# Binding the helical surface of a Bacillus ArsR-family protein

The surface covered by this binder is mostly helical and draws on both ends of the target chain, mixing hydrophobic side chains with polar and charged ones. The target is a possible ArsR-family transcriptional regulator from Bacillus. The binder is a 94-residue minibinder built from two long helices.

Target sequence: MNISKVDLLLRSDLRVHILSYLLDGKAYPASELAHVAKIKPKTATYHLSKMQEEGILSIEKHGKHSYYRIFNSEISKILESFLVASPQEKIKPLLQSYLKN

Starting binder: SLSPKEQAELNHRYVKGQMKIISERNDKVEKKANKKFAKTYKQIKKAAREADSDPDAEKLFYKLMKEWDRLKAEYAKQVNELYQEALKLQAQDQ

Predicted complex (target, then binder):
Amino acid sequence: MNISKVDLLLRSDLRVHILSYLLDGKAYPASELAHVAKIKPKTATYHLSKMQEEGILSIEKHGKHSYYRIFNSEISKILESFLVASPQEKIKPLLQSYLKN
Amino acid sequence: SLSPKEQAELNHRYVKGQMKIISERNDKVEKKANKKFAKTYKQIKKAAREADSDPDAEKLFYKLMKEWDRLKAEYAKQVNELYQEALKLQAQDQ
Repeated sequence: MNISKVDLLLRSDLRVHILSYLLDGKAYPASELAHVAKIKPKTATYHLSKMQEEGILSIEKHGKHSYYRIFNSEISKILESFLVASPQEKIKPLLQSYLKN
Repeated sequence: SLSPKEQAELNHRYVKGQMKIISERNDKVEKKANKKFAKTYKQIKKAAREADSDPDAEKLFYKLMKEWDRLKAEYAKQVNELYQEALKLQAQDQ
């Protein structure tokens, strides 16, 4: 595995945000990724194309549309190490319910 | 002597006070964990940039990924212990 791909993944919060939607292993078109990431389609296409050129993503054709997927499971596992859910999700609402007023 | 209503109010004030203490402890645990994550994250990025041209950087990268996973587990354990304490207090509250 090319370790420098990890550095490329971690350079941009926007790229990490887009990649979080790809962790399920499915392929998605640029328009859908732009919509869920709340960014302009041109911005999404730019970053997806760059990540495909860098070997982070693979591209598939579904009809006339290009779909993007994380290149392999090793990249996905590294990304998941940084994106796991916070342990604070259960405790903070409980504490806040007592600390209001 | 206290009425049942007054006793329940004192118990609730006690629970609320204890929850505030747990909240302060949780804030400290989170702040310390975030400092460790930030430091380790910077080291991971540097090692990753150098790993393709430097075998020592590649070895360091994998060592740092193990440390990252250890830090995540340590943080989760600390927060879960506080969460279990909070659940016990909640169960005591009428």

Every structure and every change in binding described here is computed, not measured. Each design makes its swaps in the current lead, which at first is the starting binder.

## Design 1: Pro4 to Ala and Lys5 to Leu

Both residues sit at the start of the binder's first helix, without lasting target contacts. In the prediction, the change seems to do nothing. Neither replacement engages the target, which probably explains the result, although binder Arg49 now lies near the like-charged target Arg11.

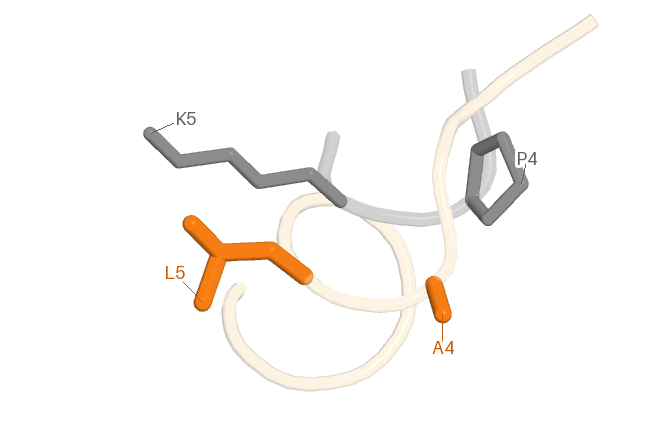
Pro4 to Ala and Lys5 to Leu, with old side chains gray and new ones orange; target residues, blue in the close-ups, are too distant to appear here. Here and below, any dashes link polar atoms that lie close in one sampled model; the text goes by what most predictions agree on, which may be fewer bonds.

## Design 2: Lys5 to Leu and Ile21 to Lys

Neither of these first-helix residues has a regular partner on the target. Predicted affinity stays flat. The new side chains also remain off the interface, so exchanging charged and hydrophobic groups here appears to matter little.

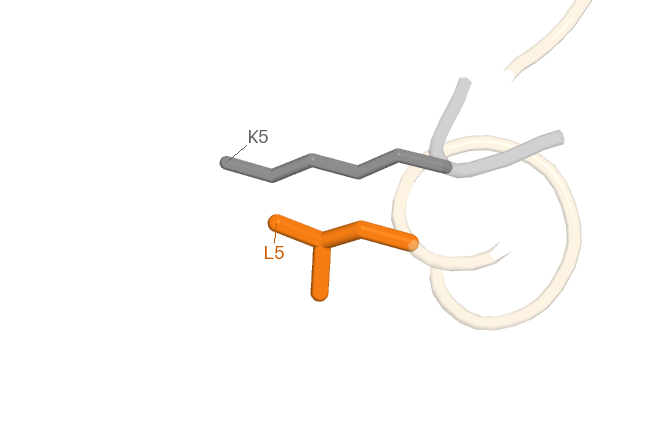
Lys5 to Leu, with no target residue near enough to draw.

## Design 3: Glu30 to Trp and Lys72 to Glu

Glu30, on the first helix, rests against target Gln88 and forms a salt bridge with target Lys92. Lys72, on the second, touches target Ser81 and Val84 and hydrogen-bonds to that serine's backbone. Predicted binding under these swaps is impaired.

The binder shifts: its Trp30 only grazes target Asn2, Ser4 and Gln88, and its Tyr41 loses packing with target Leu10 and Phe82. Binder Glu72 hydrogen-bonds to target Ser81. The bulky ring, the charge reversal or both could be responsible.

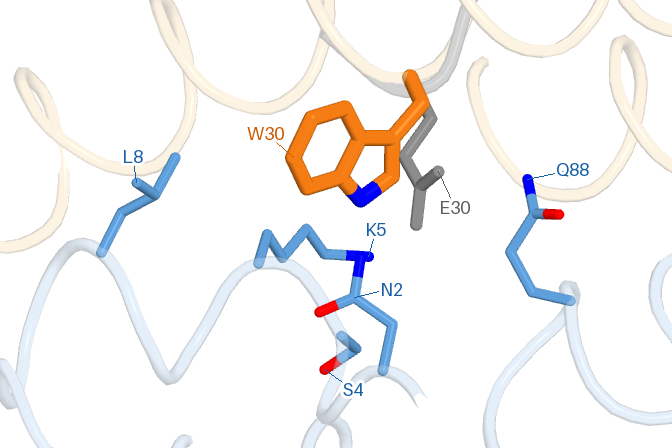
Glu30 to Trp near target Asn2, Ser4, Lys5, Leu8 and Gln88, with the old binder overlaid on the new pose.

## Design 4: Trp68 to Tyr and Tyr75 to Val

On the second helix, Trp68 lies against target Ser81 and Phe82 and hydrogen-bonds to the serine's backbone. Binder Tyr75 covers target Pro87 and hydrogen-bonds to target Gln88. This variant is predicted to bind worse.

Tyr68 keeps the packing, Val75 only brushes the proline, and both hydrogen bonds disappear, as does one from binder Asp52 to target Ile3. The smaller side chains probably lack the reach, though their effects cannot be separated.

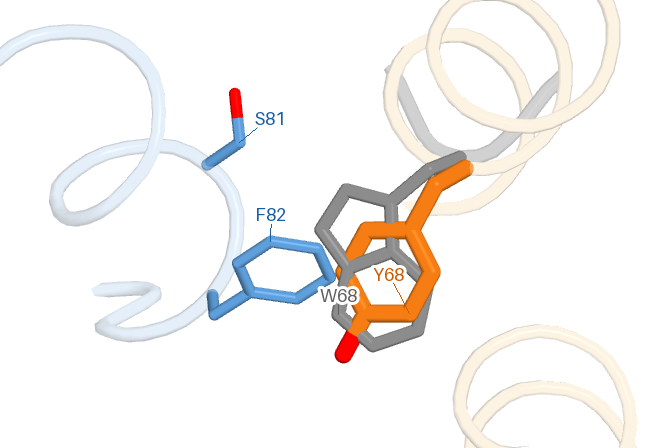
Trp68 to Tyr beside target Ser81 and Phe82.

## Design 5: Met19 to Leu and Ala76 to Met

First-helix Met19 leans on target Tyr98, while second-helix Ala76 just reaches target Pro87. Compared with the current lead, this binder shows no real change in predicted affinity. Leu19 adds target Leu95 and Met76 settles against the proline, but binder Ile22 and Tyr83 lose target Leu95 and Leu94, respectively. Gains and losses may cancel.

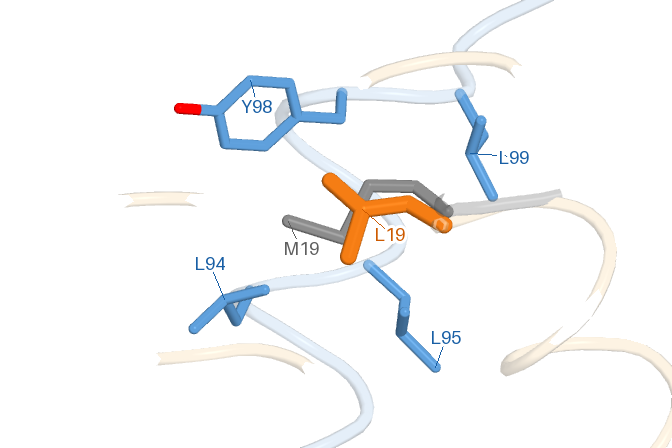
Met19 to Leu among target Leu94, Leu95, Tyr98 and Leu99.

## Design 6: Asn80 to Glu

Asn80, on the second helix, makes no consistent target contact. In this binder, the swap does not alter predicted binding. The glutamate finds no stable partner either, so its charge seems to go unused.

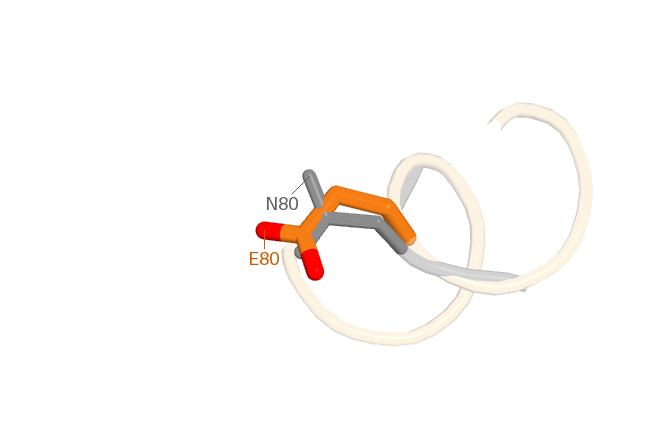
Asn80 to Glu, with no target residue within drawing range.

## Design 7: Ala86 to Val and Leu87 to Met

Late in the second helix, Ala86 sits against target Leu94, which binder Leu87 only skims. The change seems to do nothing for modelled binding. Val86 extends its contacts to target Ile91 and Leu95, Met87 stays peripheral, and binder Gln90 loses target Leu94. Packing appears to be redistributed without a net benefit.

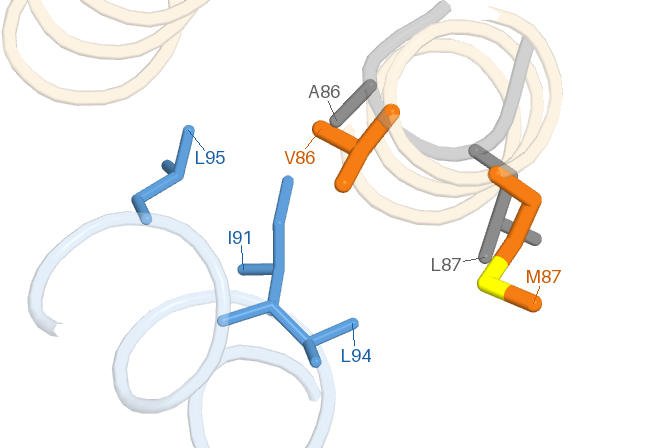
Ala86 to Val and Leu87 to Met facing target Ile91, Leu94 and Leu95.

## Design 8: Ser23 to Tyr

Ser23, on the first helix, lightly touches target Leu95 and Leu99. Computed affinity comes out about level. The tyrosine ring lies against both leucines, a reasonable hydrophobic match, and the contacts do not explain why it brings no gain.

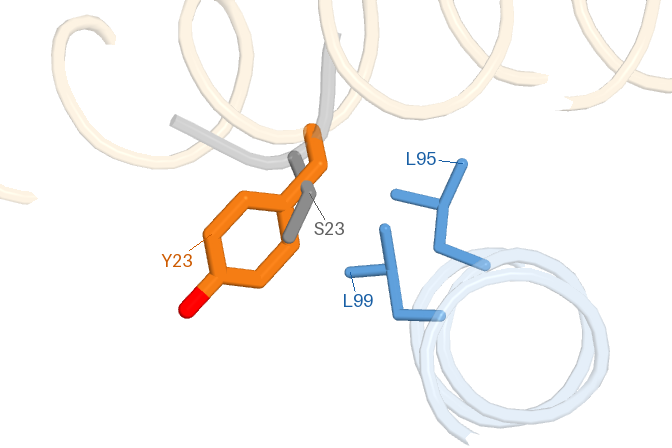
Ser23 to Tyr beside target Leu95 and Leu99.

## Design 9: Glu58 to His and Val79 to Ser

On the second helix, Glu58 meets target Ile3, and Val79 nestles among target Pro87, Gln88 and Ile91. Predicted binding is preserved. His58 hardly reaches its partner and Ser79 keeps only the proline, while binder Leu87 gains target Leu94. That gain may offset the thinner packing.

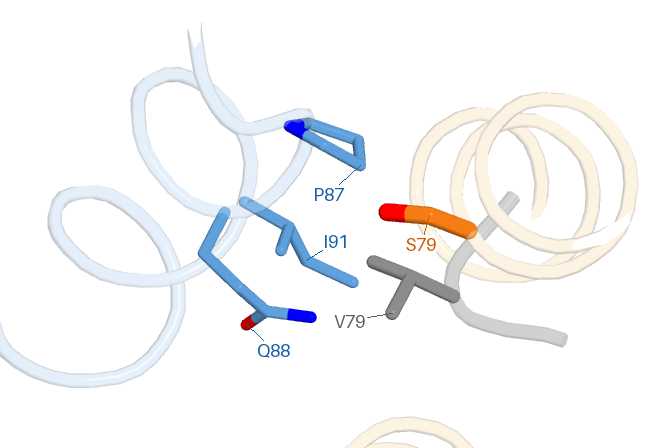
Val79 to Ser near target Pro87, Gln88 and Ile91.

## Design 10: Arg70 to Lys

Arg70 lies on the second helix, outside the interface. The variant is expected to bind no differently. Lysine keeps the positive charge and likewise holds no target contact, so the target presumably sees the same surface.

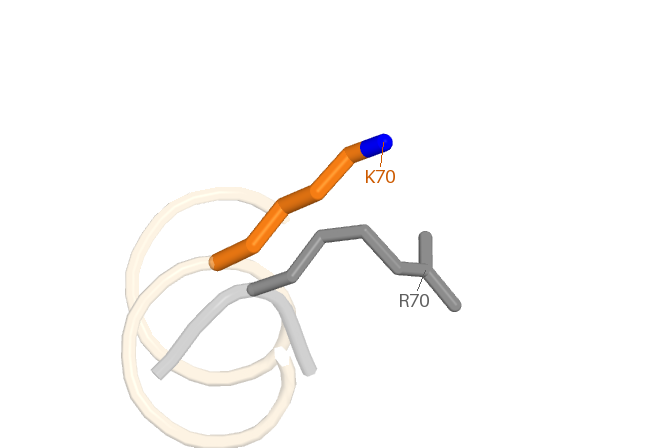
Arg70 to Lys, with no target residue close enough to show.

## Design 11: Asp52 to Lys and Asn80 to Glu

Asp52, in the loop between the binder's helices, touches target Asn2 and hydrogen-bonds to target Ser4 and the backbone of target Ile3. Binder Asn80 has no steady partner. Compared with the current lead, this binder shows a large gain in predicted affinity, and both swaps are carried forward.

Neither new side chain holds a target contact. Instead, binder Phe61 and Met65 pick up target Met1, while binder Trp68 loses packing with target Ser81. Releasing the aspartate's hydrogen bonds may let the target's N-terminus settle onto hydrophobic side chains. Asn80 to Glu was neutral alone, which points to Asp52 to Lys, although the two could cooperate.

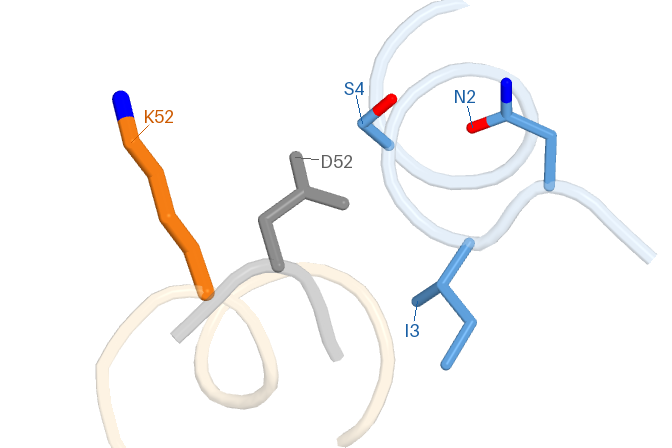
Asp52 to Lys near target Asn2, Ile3 and Ser4.

## Design 12: Glu30 to Met

In the new lead, Glu30 still touches target Gln88 and pairs with the charge of target Lys92. The swap boosts predicted binding, and this design becomes the current lead.

Met30 lies along both residues. Binder Val79 trades target Gln88 for target Ile91, and binder Leu87 gains target Leu94. Glutamine and lysine have hydrocarbon stems, and a flexible, uncharged side chain against them may be worth more than the salt bridge.

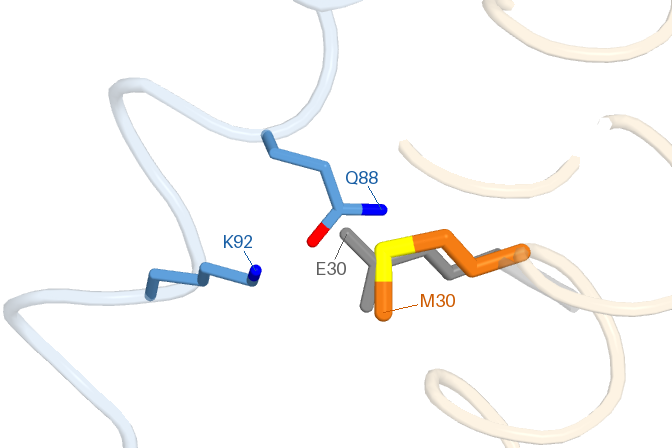
Glu30 to Met beside target Gln88 and Lys92.

## Design 13: Asn26 to Glu

Asn26, a helical turn from binder Met30, hydrogen-bonds to target Gln88 and contacts target Ile91. In the prediction, the change seems to hurt badly. Glu26 scarcely reaches either, and Met30 loses both its partners. Glutamate is longer, charged and unable to donate a side-chain hydrogen bond, any of which could unsettle this patch.

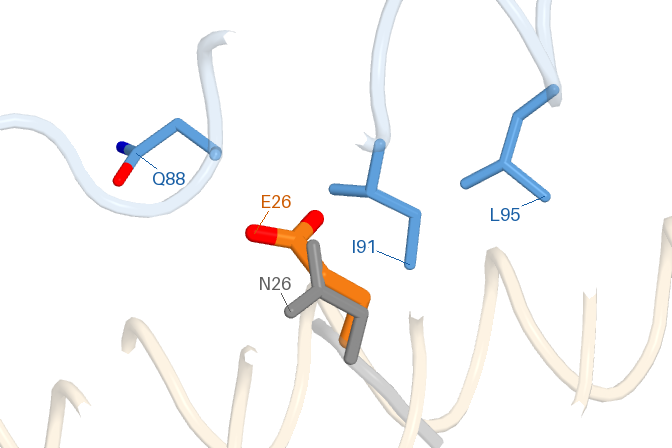
Asn26 to Glu near target Gln88, Ile91 and Leu95.

## Design 14: Val79 to Leu

Val79 now rests on target Pro87 and Ile91. With leucine in its place, computed affinity falls sharply. Leu79 keeps only the proline, and binder Asn26 loses both its hydrogen bond to target Gln88 and its contact with target Ile91. Since serine was tolerated in the starting binder, excess bulk is the likelier problem than lost packing.

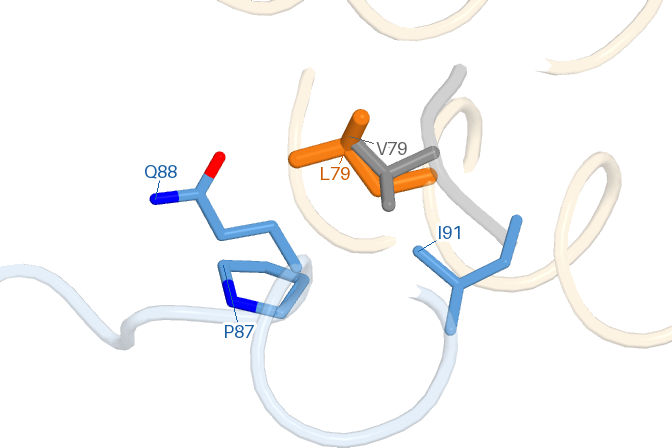
Val79 to Leu among target Pro87, Gln88 and Ile91.

## Design 15: Met30 to Pro and Val79 to Ile

Met30 spans target Gln88 and Lys92, and Val79 meets target Pro87 and Ile91. Modelled binding under these swaps is severely impaired. Pro30 retains only target Gln88, Ile79 retains only target Pro87, and binder Asn26 again loses its hold. Proline may distort the helix and isoleucine may crowd the site, but neither is tested alone.

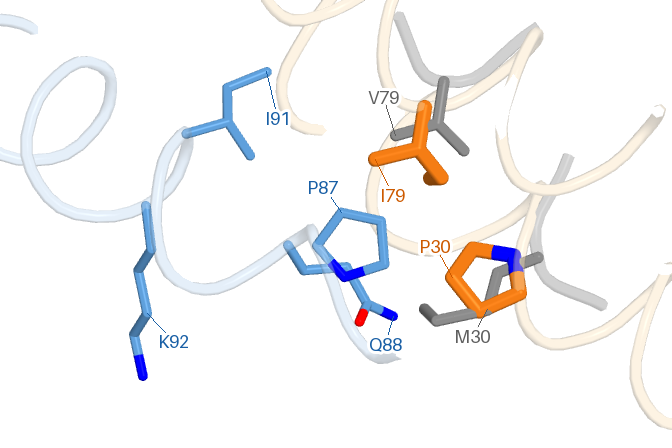
Val79 to Ile and Met30 to Pro with target Pro87, Gln88, Ile91 and Lys92.

## Design 16: Ile22 to Phe and Ala51 to Gly

On the first helix, Ile22 contacts target Leu95, and Ala51, at the helix's end, contacts target Ile3. This variant is predicted to bind far worse. No reliable placement on the target emerges, so its contacts are unknown. Phenylalanine might be too large, while glycine removes a packing methyl group and can loosen a helix.

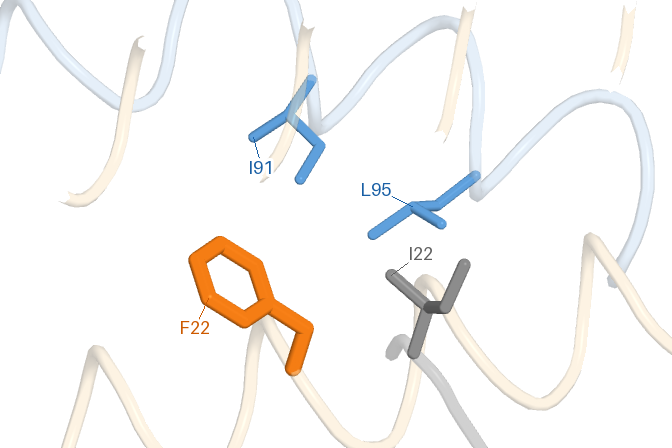
Ile22 to Phe near target Ile91 and Leu95, with the variant overlaid on the earlier design's pose.

## Design 17: Ala51 to Asn

Ala51 presents its methyl group to target Ile3. Compared with the current lead, the asparagine variant shows a large loss of predicted affinity. Its binding position is too uncertain to assign contacts, but a larger, polar side chain plausibly fits poorly against the isoleucine.

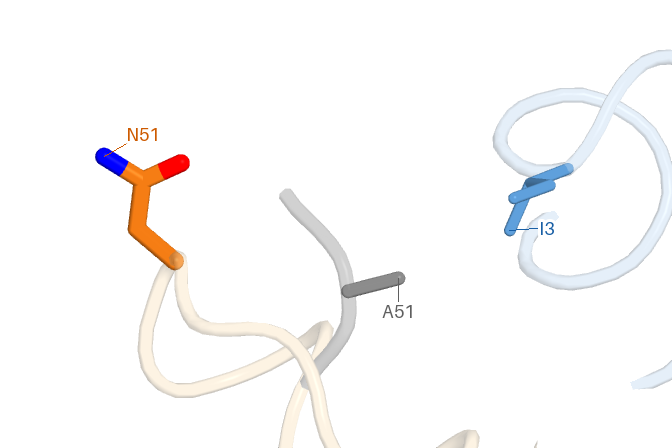
Ala51 to Asn near target Ile3, with the variant overlaid on the earlier design's pose.

## The final binder: Glu30 to Met, Asp52 to Lys and Asn80 to Glu

Design 12 is the best overall. It is predicted to bind far better than the starting binder, and its interface is modelled with confidence.

Final sequence: SLSPKEQAELNHRYVKGQMKIISERNDKVMKKANKKFAKTYKQIKKAAREAKSDPDAEKLFYKLMKEWDRLKAEYAKQVEELYQEALKLQAQDQ

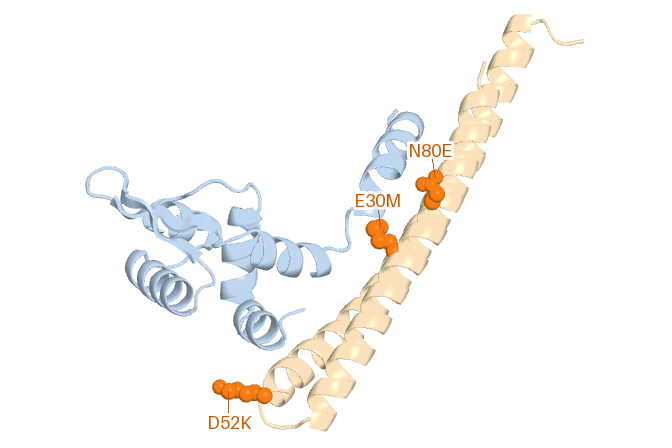
The whole final complex, with the target pale blue, the binder pale orange and the side chains that differ from the start as orange spheres.

## What this target wants from a binder

The predictions favor extended hydrophobic packing with a few well-placed hydrogen bonds. Binder Ala51, Phe61, Tyr62 and Met65 cover target Met1, Ile3 and Val6, and lysine is preferred to aspartate at binder position 52. Binder Tyr41, Ile44 and Trp68 surround target Phe82. Binder Trp68 and Lys72 bond to the backbone of target Ser81, and binder Tyr75 to target Gln88. These three long donors look worth keeping, though they are changed only in paired swaps.

Around target Pro87, Gln88, Ile91 and Lys92, the favored binder has a short neutral amide at 26, a flexible hydrophobic chain at 30 and nothing larger than valine at 79. Binder Glu80 forms a salt bridge with target Lys90 in the final model, though its value is unproven. Binder Met19, Ile22, Tyr83 and Ala86 help cover target Leu94, Leu95 and Tyr98, where added packing brings no predicted gain.

The predictions argue against glutamate at binder position 26, leucine at 79 and asparagine at 51. Paired swaps also cast doubt on tryptophan or proline at 30, phenylalanine at 22 and glycine at 51.